The starting design is a 79-residue helical minibinder that rests its second and third helices against a two-component response regulator from Leptolyngbya.

Target: MKTRLLLIEDQINLAHFIALELRAEGYQVIVEHHAKIGLIAAQVLCPDIIIMSWDLPGEAASRAYHQLRSIGNQVPIVVMTVDTKPRHVLSPELNEMVWLMKPFCMSDLFKAIDQVRHTPLFVNSPQPERMLRIG

Starting design: PSLMERVDEQSELMEKLKVRVEASGSRKLADRLSGFFDFLDSIKRQAEADPNSEQASAELAILKDGVEMVKKKVERIEQ

The two are predicted to dock like this:
């Protein structure tokens, strides 16, 4: 069975390029260009890993992430961003994701995917503690 | 070099790689490289609209890395 990836990236040609590279590495890739549609796909299609641009318009990536986690979905997430300021340092829950700076080498993306797929903390640790809801 | 000069240089390298990929007989690599040409065309259009585009420059760097990966795969087939 191929590892199923959901790629959420609003830059259409970049998304298609990344999908091509990931498919060549043996992954099954679902591509969505909008955060709301990506969120639905995450819940309906149950991907093994989400790869999401944090640079989606209007803070849509942040909203999608928080909404996904609020319903208890703990799918591993790799984020891509051009933002050099460490916003994930200011919000500790965002540090559970693996962050890549654009531009990145494709090998760095493959390593990030491999990291989240094989990390014992995401597979063998108590998952409910990492799913704590606000309140 | 200017962004357009970098785009033109990358285009030349990819055209040379295309010949090698076709000679290798790999349909998967040929399809992959064809998609890279589509991506390069998009980058070229961005660079024509804005010669100082940071986004086009970042995308070109990502494309360049992908092209090097295809080149290495072709070299292994040629061995």
């Amino acid at each position: 069975m191929k590892t199923r990836l959901l790629l959420i990236e609003d830059q259409i040609n970049l998304a298609h390029f990344i999908a091509l590279e990931l498919r060549a590495e043996g992954y099954q890739v679902i591509v969505e260009h909008h955060a709301k549609i990506g969120l639905i796909a995450a819940q309906v299609l149950c991907p093994d890993i989400i790869i999401m641009s944090w640079d989606l318009p209007g803070e849509a990536a942040s909203r999608a992430y928080h909404q996904l986690r609020s319903i208890g979905n703990q799918v591993p997430i790799v984020v891509m961003t051009v933002d050099t300021k460490p916003r994930h340092v200011l919000s500790p829950e965002l540090n559970e994701m693996v962050w890549l700076m654009k531009p990145f080498c494709m090998s760095d993306l493959f390593k990030a995917i491999d990291q989240v797929r094989h990390t014992p903390l995401f597979v063998n640790s108590p998952q409910p503690e990492r799913m704590l809801r606000i309140g | 070099p200017s962004l357009m000069e970098r785009v033109d240089e990358q285009s030349e390298l990819m055209e040379k790689l295309k010949v090698r990929v076709e000679a290798s007989g790999s349909r998967k690599l040929a399809d992959r490289l064809s998609g890279f040409f589509d991506f390069l065309d998009s980058i070229k259009r961005q660079a024509e609209a804005d010669p100082n585009s940071e986004q086009a420059s970042a995308e070109l760097a990502i494309l360049k890395d992908g092209v090097e990966m295809v080149k290495k795969k072709v070299e292994r087939i040629e061995q």

Structures and binding effects alike are computed rather than measured, with a model's score ranking the designs.

The binder's F36, F39, I62 and L63 surround target F17. On helix 2, binder R32 forms a salt bridge with target E21, while helix 3 runs past the target loop containing P103 and C105. Each trial mutates the parent sequence, meaning the best design so far, and is compared with it. All mutations are in the binder.

Problem 1. How does F36R, on helix 2, fare?

Solution. It ranks far lower. The phenylalanine lies against target F17 and E21, whereas the arginine variant cannot be placed reliably. A long, charged side chain may fit poorly here despite the nearby glutamate.

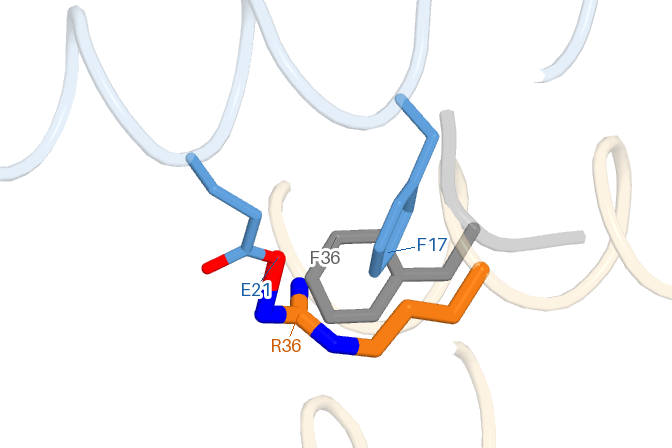
F36R beside target F17 and E21, with the old side chain gray, the new one orange and target residues blue. Each close-up shows one of several predicted models, with close polar atoms joined by dashes; the description keeps to bonds found in a majority of the models.

Problem 2. What comes of F36V+A58S+L63F?

Solution. The variant is far inferior by the score, and its position is uncertain. In the parent sequence, F36 and L63 flank target F17, and A58 meets target P103. Reshaping both flanks could spoil the fit, but no single mutation can be blamed.

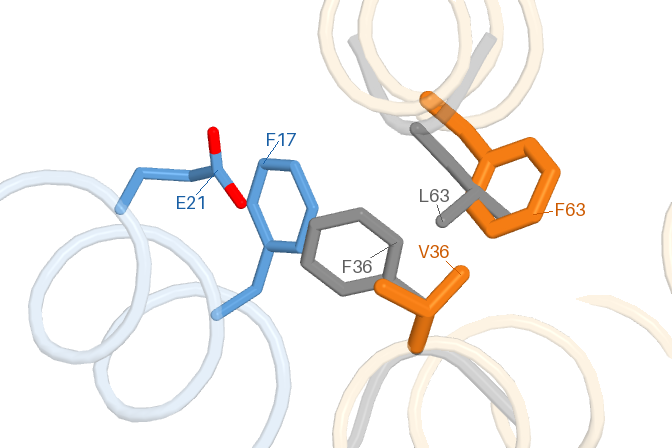
F36V and L63F overlaid on the parent pose, with target F17 and E21.

Problem 3. Where does F39S+S42N+A58I rank?

Solution. Far lower, with no dependable pose. Binder F39 normally covers target N13, L14 and F17, binder S42 hydrogen-bonds to that asparagine, and binder A58 touches target P103. Losing the large ring is a plausible cause, though it is not isolated.

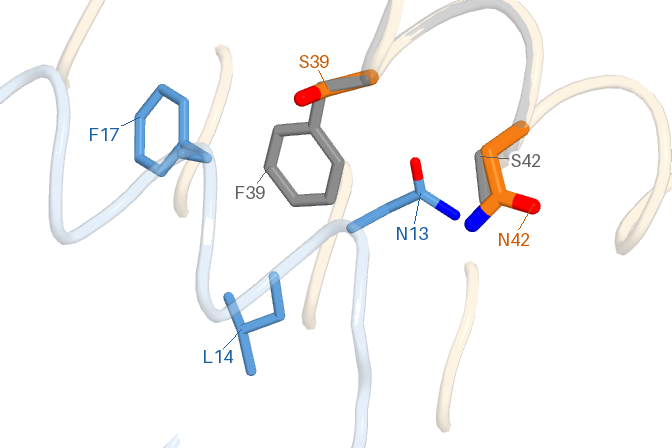
F39S and S42N overlaid on the parent pose, with target N13, L14 and F17.

Problem 4. What does D65W do on helix 3?

Solution. It lowers the ranking sharply. The aspartate touches target C105 and hydrogen-bonds to the backbone of target M106. Tryptophan gives no convincing arrangement, probably because it is too bulky to sit so near the backbone.

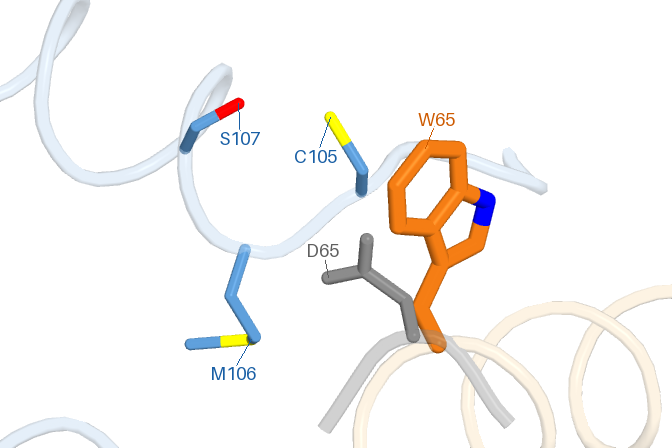
D65W with target C105, M106 and S107.

Problem 5. How does M69Y, a turn farther along, compare?

Solution. It is inferior by the score. Flexible methionine nestles against target M106 and F110, where a rigid ring may be harder to accommodate. The tyrosine's own contacts are uncertain.

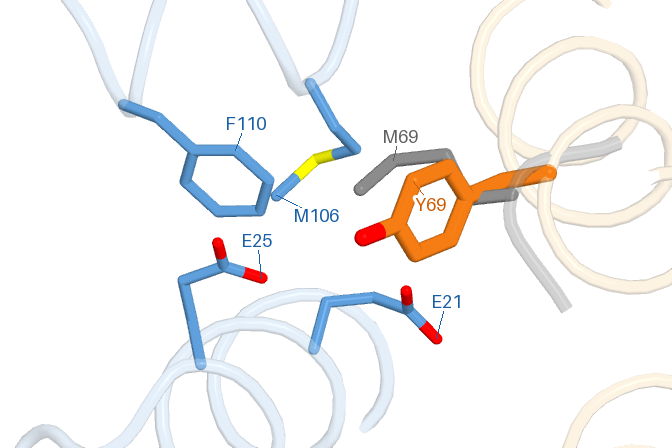
M69Y with target E21, E25, M106 and F110.

Problem 6. What is the effect of R32H+A58I+I62D?

Solution. The design ranks much lower and has no trustworthy pose. The mutations affect the salt bridge to target E21, the contact with target P103, and binder I62's packing against target L14, F17 and P103. Burying a charge in that hydrophobic patch is a likely cost, although the three effects cannot be separated.

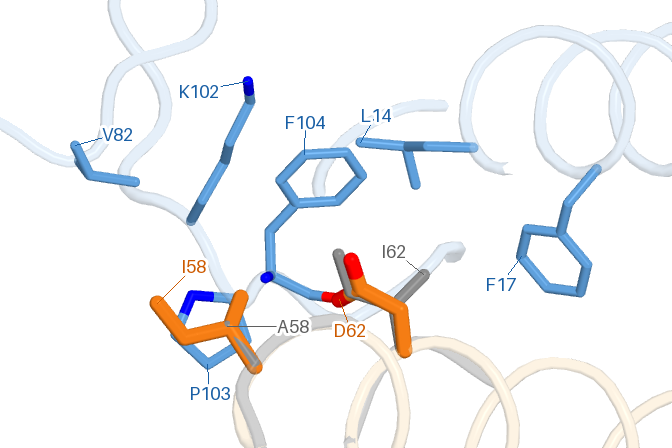
I62D and A58I overlaid on the parent pose, with target residues including L14, F17 and P103.

Problem 7. How does D65S fare?

Solution. It ranks higher and enters the parent sequence. Serine keeps both the contact with target C105 and the hydrogen bond to the target's M106 backbone. The unchanged contacts do not explain the gain, though a small neutral group may be easier to bury than a carboxylate.

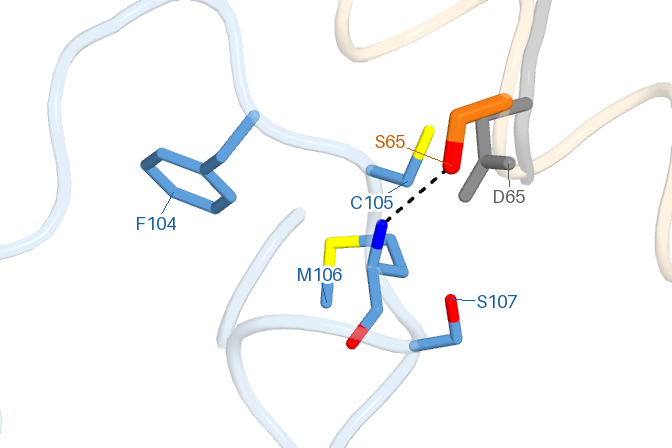
D65S with target F104, C105, M106 and S107.

Problem 8. What happens with S42F, on helix 2?

Solution. By the score it is far inferior. Serine hydrogen-bonds to target N13, which the phenylalanine side chain cannot do. The variant lacks a reliable pose, perhaps because the ring crowds this polar edge.

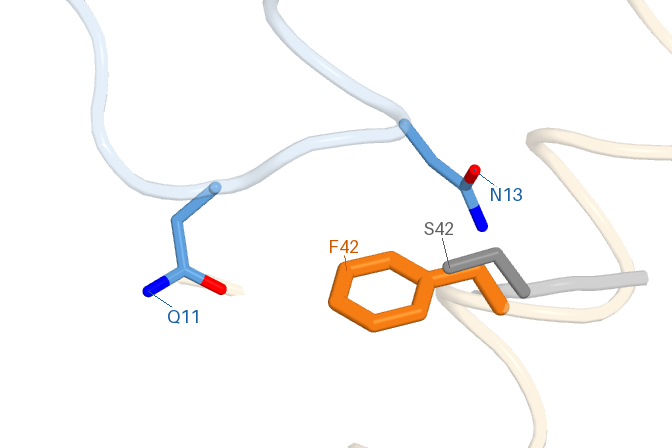
S42F with target Q11 and N13.

Problem 9. Where does F36K stand?

Solution. It ranks lower. In the current parent sequence, F36 touches target F17, L20 and E21. Lysine keeps the first contact, loses the second and forms a salt bridge with the glutamate. Pairing charges apparently does not repay the lost packing or the cost of shielding lysine from water.

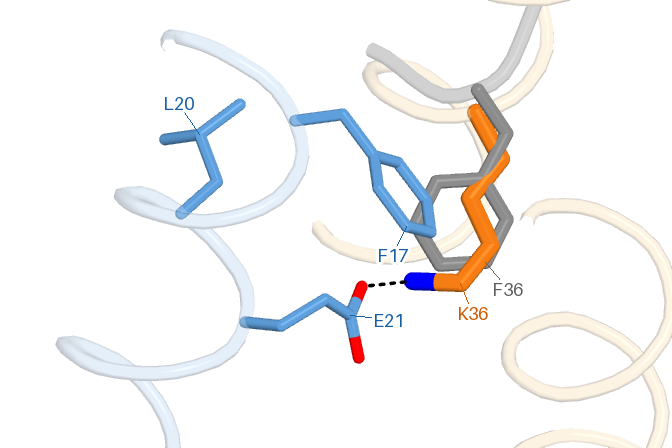
F36K with target F17, L20 and E21.

Problem 10. What does R32N+F36L+F39Y yield?

Solution. A much lower rank, and no clear placement. Three helix 2 contacts change together: the salt bridge to target E21 is removed, the ring against target F17 and L20 becomes aliphatic, and the ring over target L14 gains a hydroxyl. Any could contribute.

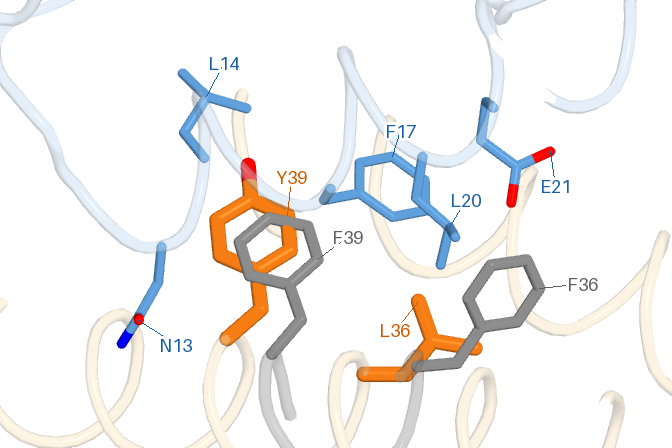
F39Y and F36L with target N13, L14, F17, L20 and E21.

Problem 11. How does F36Q compare?

Solution. It is far superior by the score and joins D65S in the parent sequence. Glutamine trades the ring's packing against target F17, L20 and E21 for a hydrogen bond to that glutamate. Binder R32 and K73 both gain salt bridges to target E25, and binder I62 reaches target M106, while binder S42 loses its hydrogen bond to target N13. A neutral donor seems to suit this acidic stretch and may let the binder settle differently.

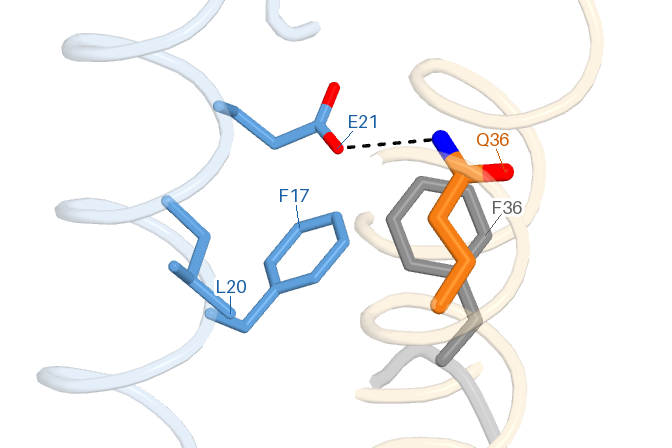
F36Q with target F17, L20 and E21.

Problem 12. What follows from G66N, on helix 3?

Solution. The rank falls steeply. Glycine only grazes target E21 and M106, yet asparagine leaves the pose unresolved. Sparse contact need not mean spare room, since the helix may pass too close for this side chain.

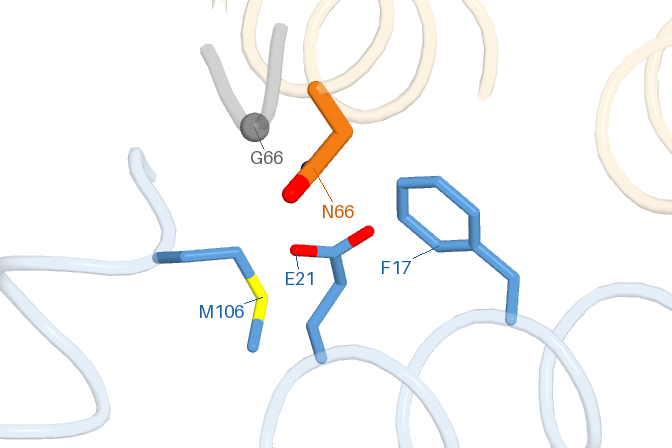
G66N with target F17, E21 and M106.

Problem 13. What about G66Y?

Solution. It also ranks far lower. Replacing glycine's slight contacts with a large ring yields no credible pose, supporting the inference that space is tight.

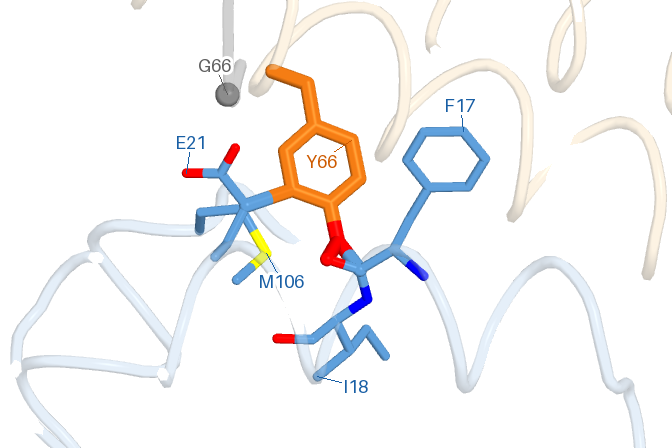
G66Y with target F17, I18, E21 and M106.

Problem 14. How does Q36F+L63I+K73R perform?

Solution. It proves far inferior by the score, with uncertain contacts. It removes the glutamine's hydrogen bond to target E21, reshapes a contact with target F17 and alters a salt-bridge partner of target E25. Undoing F36Q probably matters, given trial 11, but the other mutations may too.

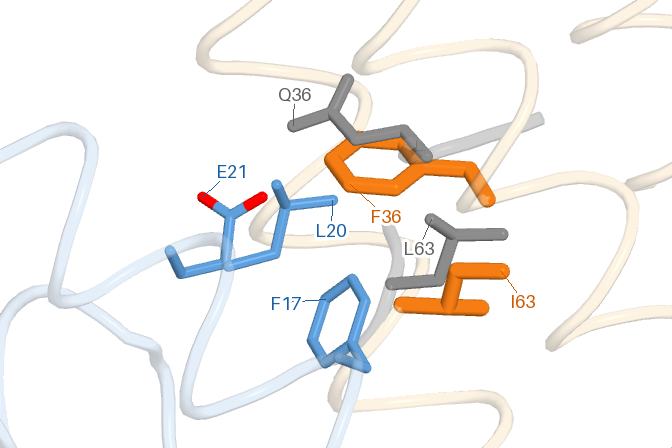
Q36F and L63I with target F17, L20 and E21.

Problem 15. Where does F39W rank?

Solution. Far below the parent sequence. Phenylalanine spans target N13, L14 and F17, while the tryptophan variant cannot be positioned with confidence. The larger ring system may not match this surface.

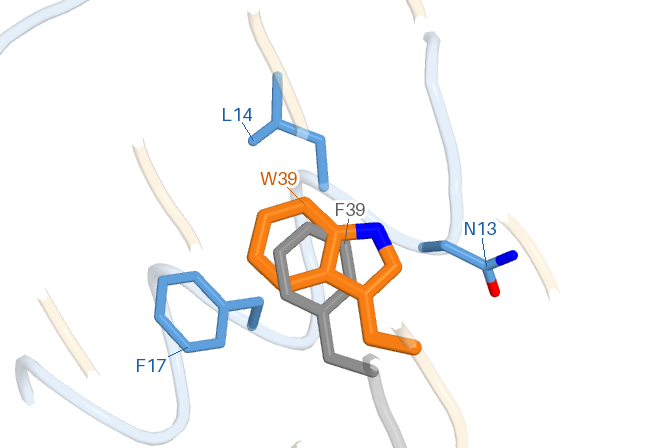
F39W with target N13, L14 and F17.

Problem 16. What does F39M do?

Solution. It ranks much lower. Methionine still touches target N13, L14 and F17, binder S42 regains its hydrogen bond to target N13, and binder E59 meets target L14. These contacts do not explain the drop; phenylalanine's flat shape may simply fit better.

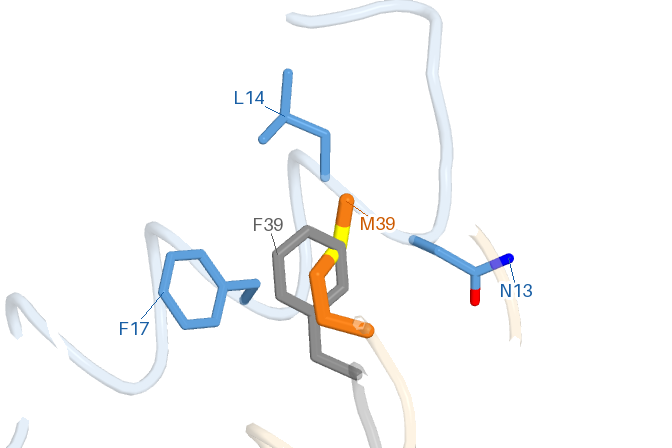
F39M with target N13, L14 and F17.

Problem 17. What comes of R32H+A58I+M69V?

Solution. It ranks higher, and all three mutations are kept. Histidine exchanges arginine's salt bridges to target E21 and E25 for a hydrogen bond to the former, and touches target L20 as well as E21 and A24. Isoleucine retains alanine's contact with target P103. Where methionine lies against target F110, valine only brushes it and target E25.

Elsewhere, binder Q36 gains contact with target F17, and binder E59 with target L14. Binder Q55 now rests against target Q11 without their hydrogen bond, and binder I62 loses target M106. No single mutation can take the credit. R32H and A58I also appear in trial 6, which points toward I62D as the liability there, although the parent sequences differ.

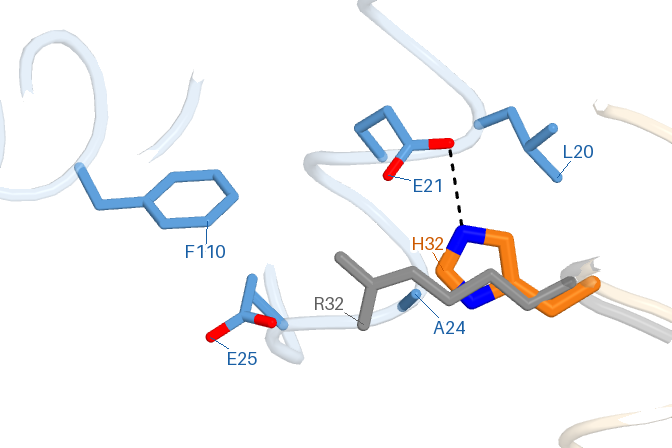
R32H with target L20, E21, A24, E25 and F110.

The best design overall carries R32H+F36Q+A58I+D65S+M69V. It ranks far higher than the start, and its interface is predicted with confidence.

Final design: PSLMERVDEQSELMEKLKVRVEASGSRKLADHLSGQFDFLDSIKRQAEADPNSEQASIELAILKSGVEVVKKKVERIEQ

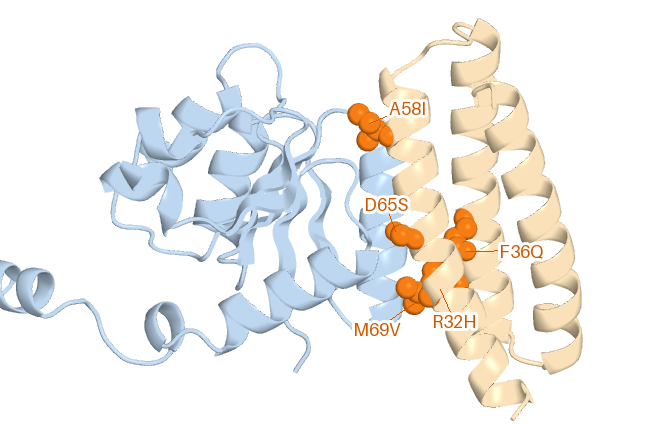
The final complex, with the target pale blue, the binder pale orange and side chains that differ from the start as orange spheres.

For this target, the predictions favor a hydrophobic center with polar partners around it. Binder F39, I62 and L63 cover the patch around target L14 and F17, with phenylalanine preferred over every alternative tried at 39. Binder I58 and A61 extend that packing over target P103. The target's E21 is well served by neutral hydrogen-bond donors, especially glutamine at binder position 36, with histidine accepted at 32, while target E25 pairs with binder K73. Small residues suit the close approaches: serine at binder position 65 against the target's M106 backbone, serine at binder position 42 and glycine at 66.

The predictions argue against bulky rings at binder positions 42, 65, 66 and 69, positive charge at 36 and, less certainly, negative charge at 62.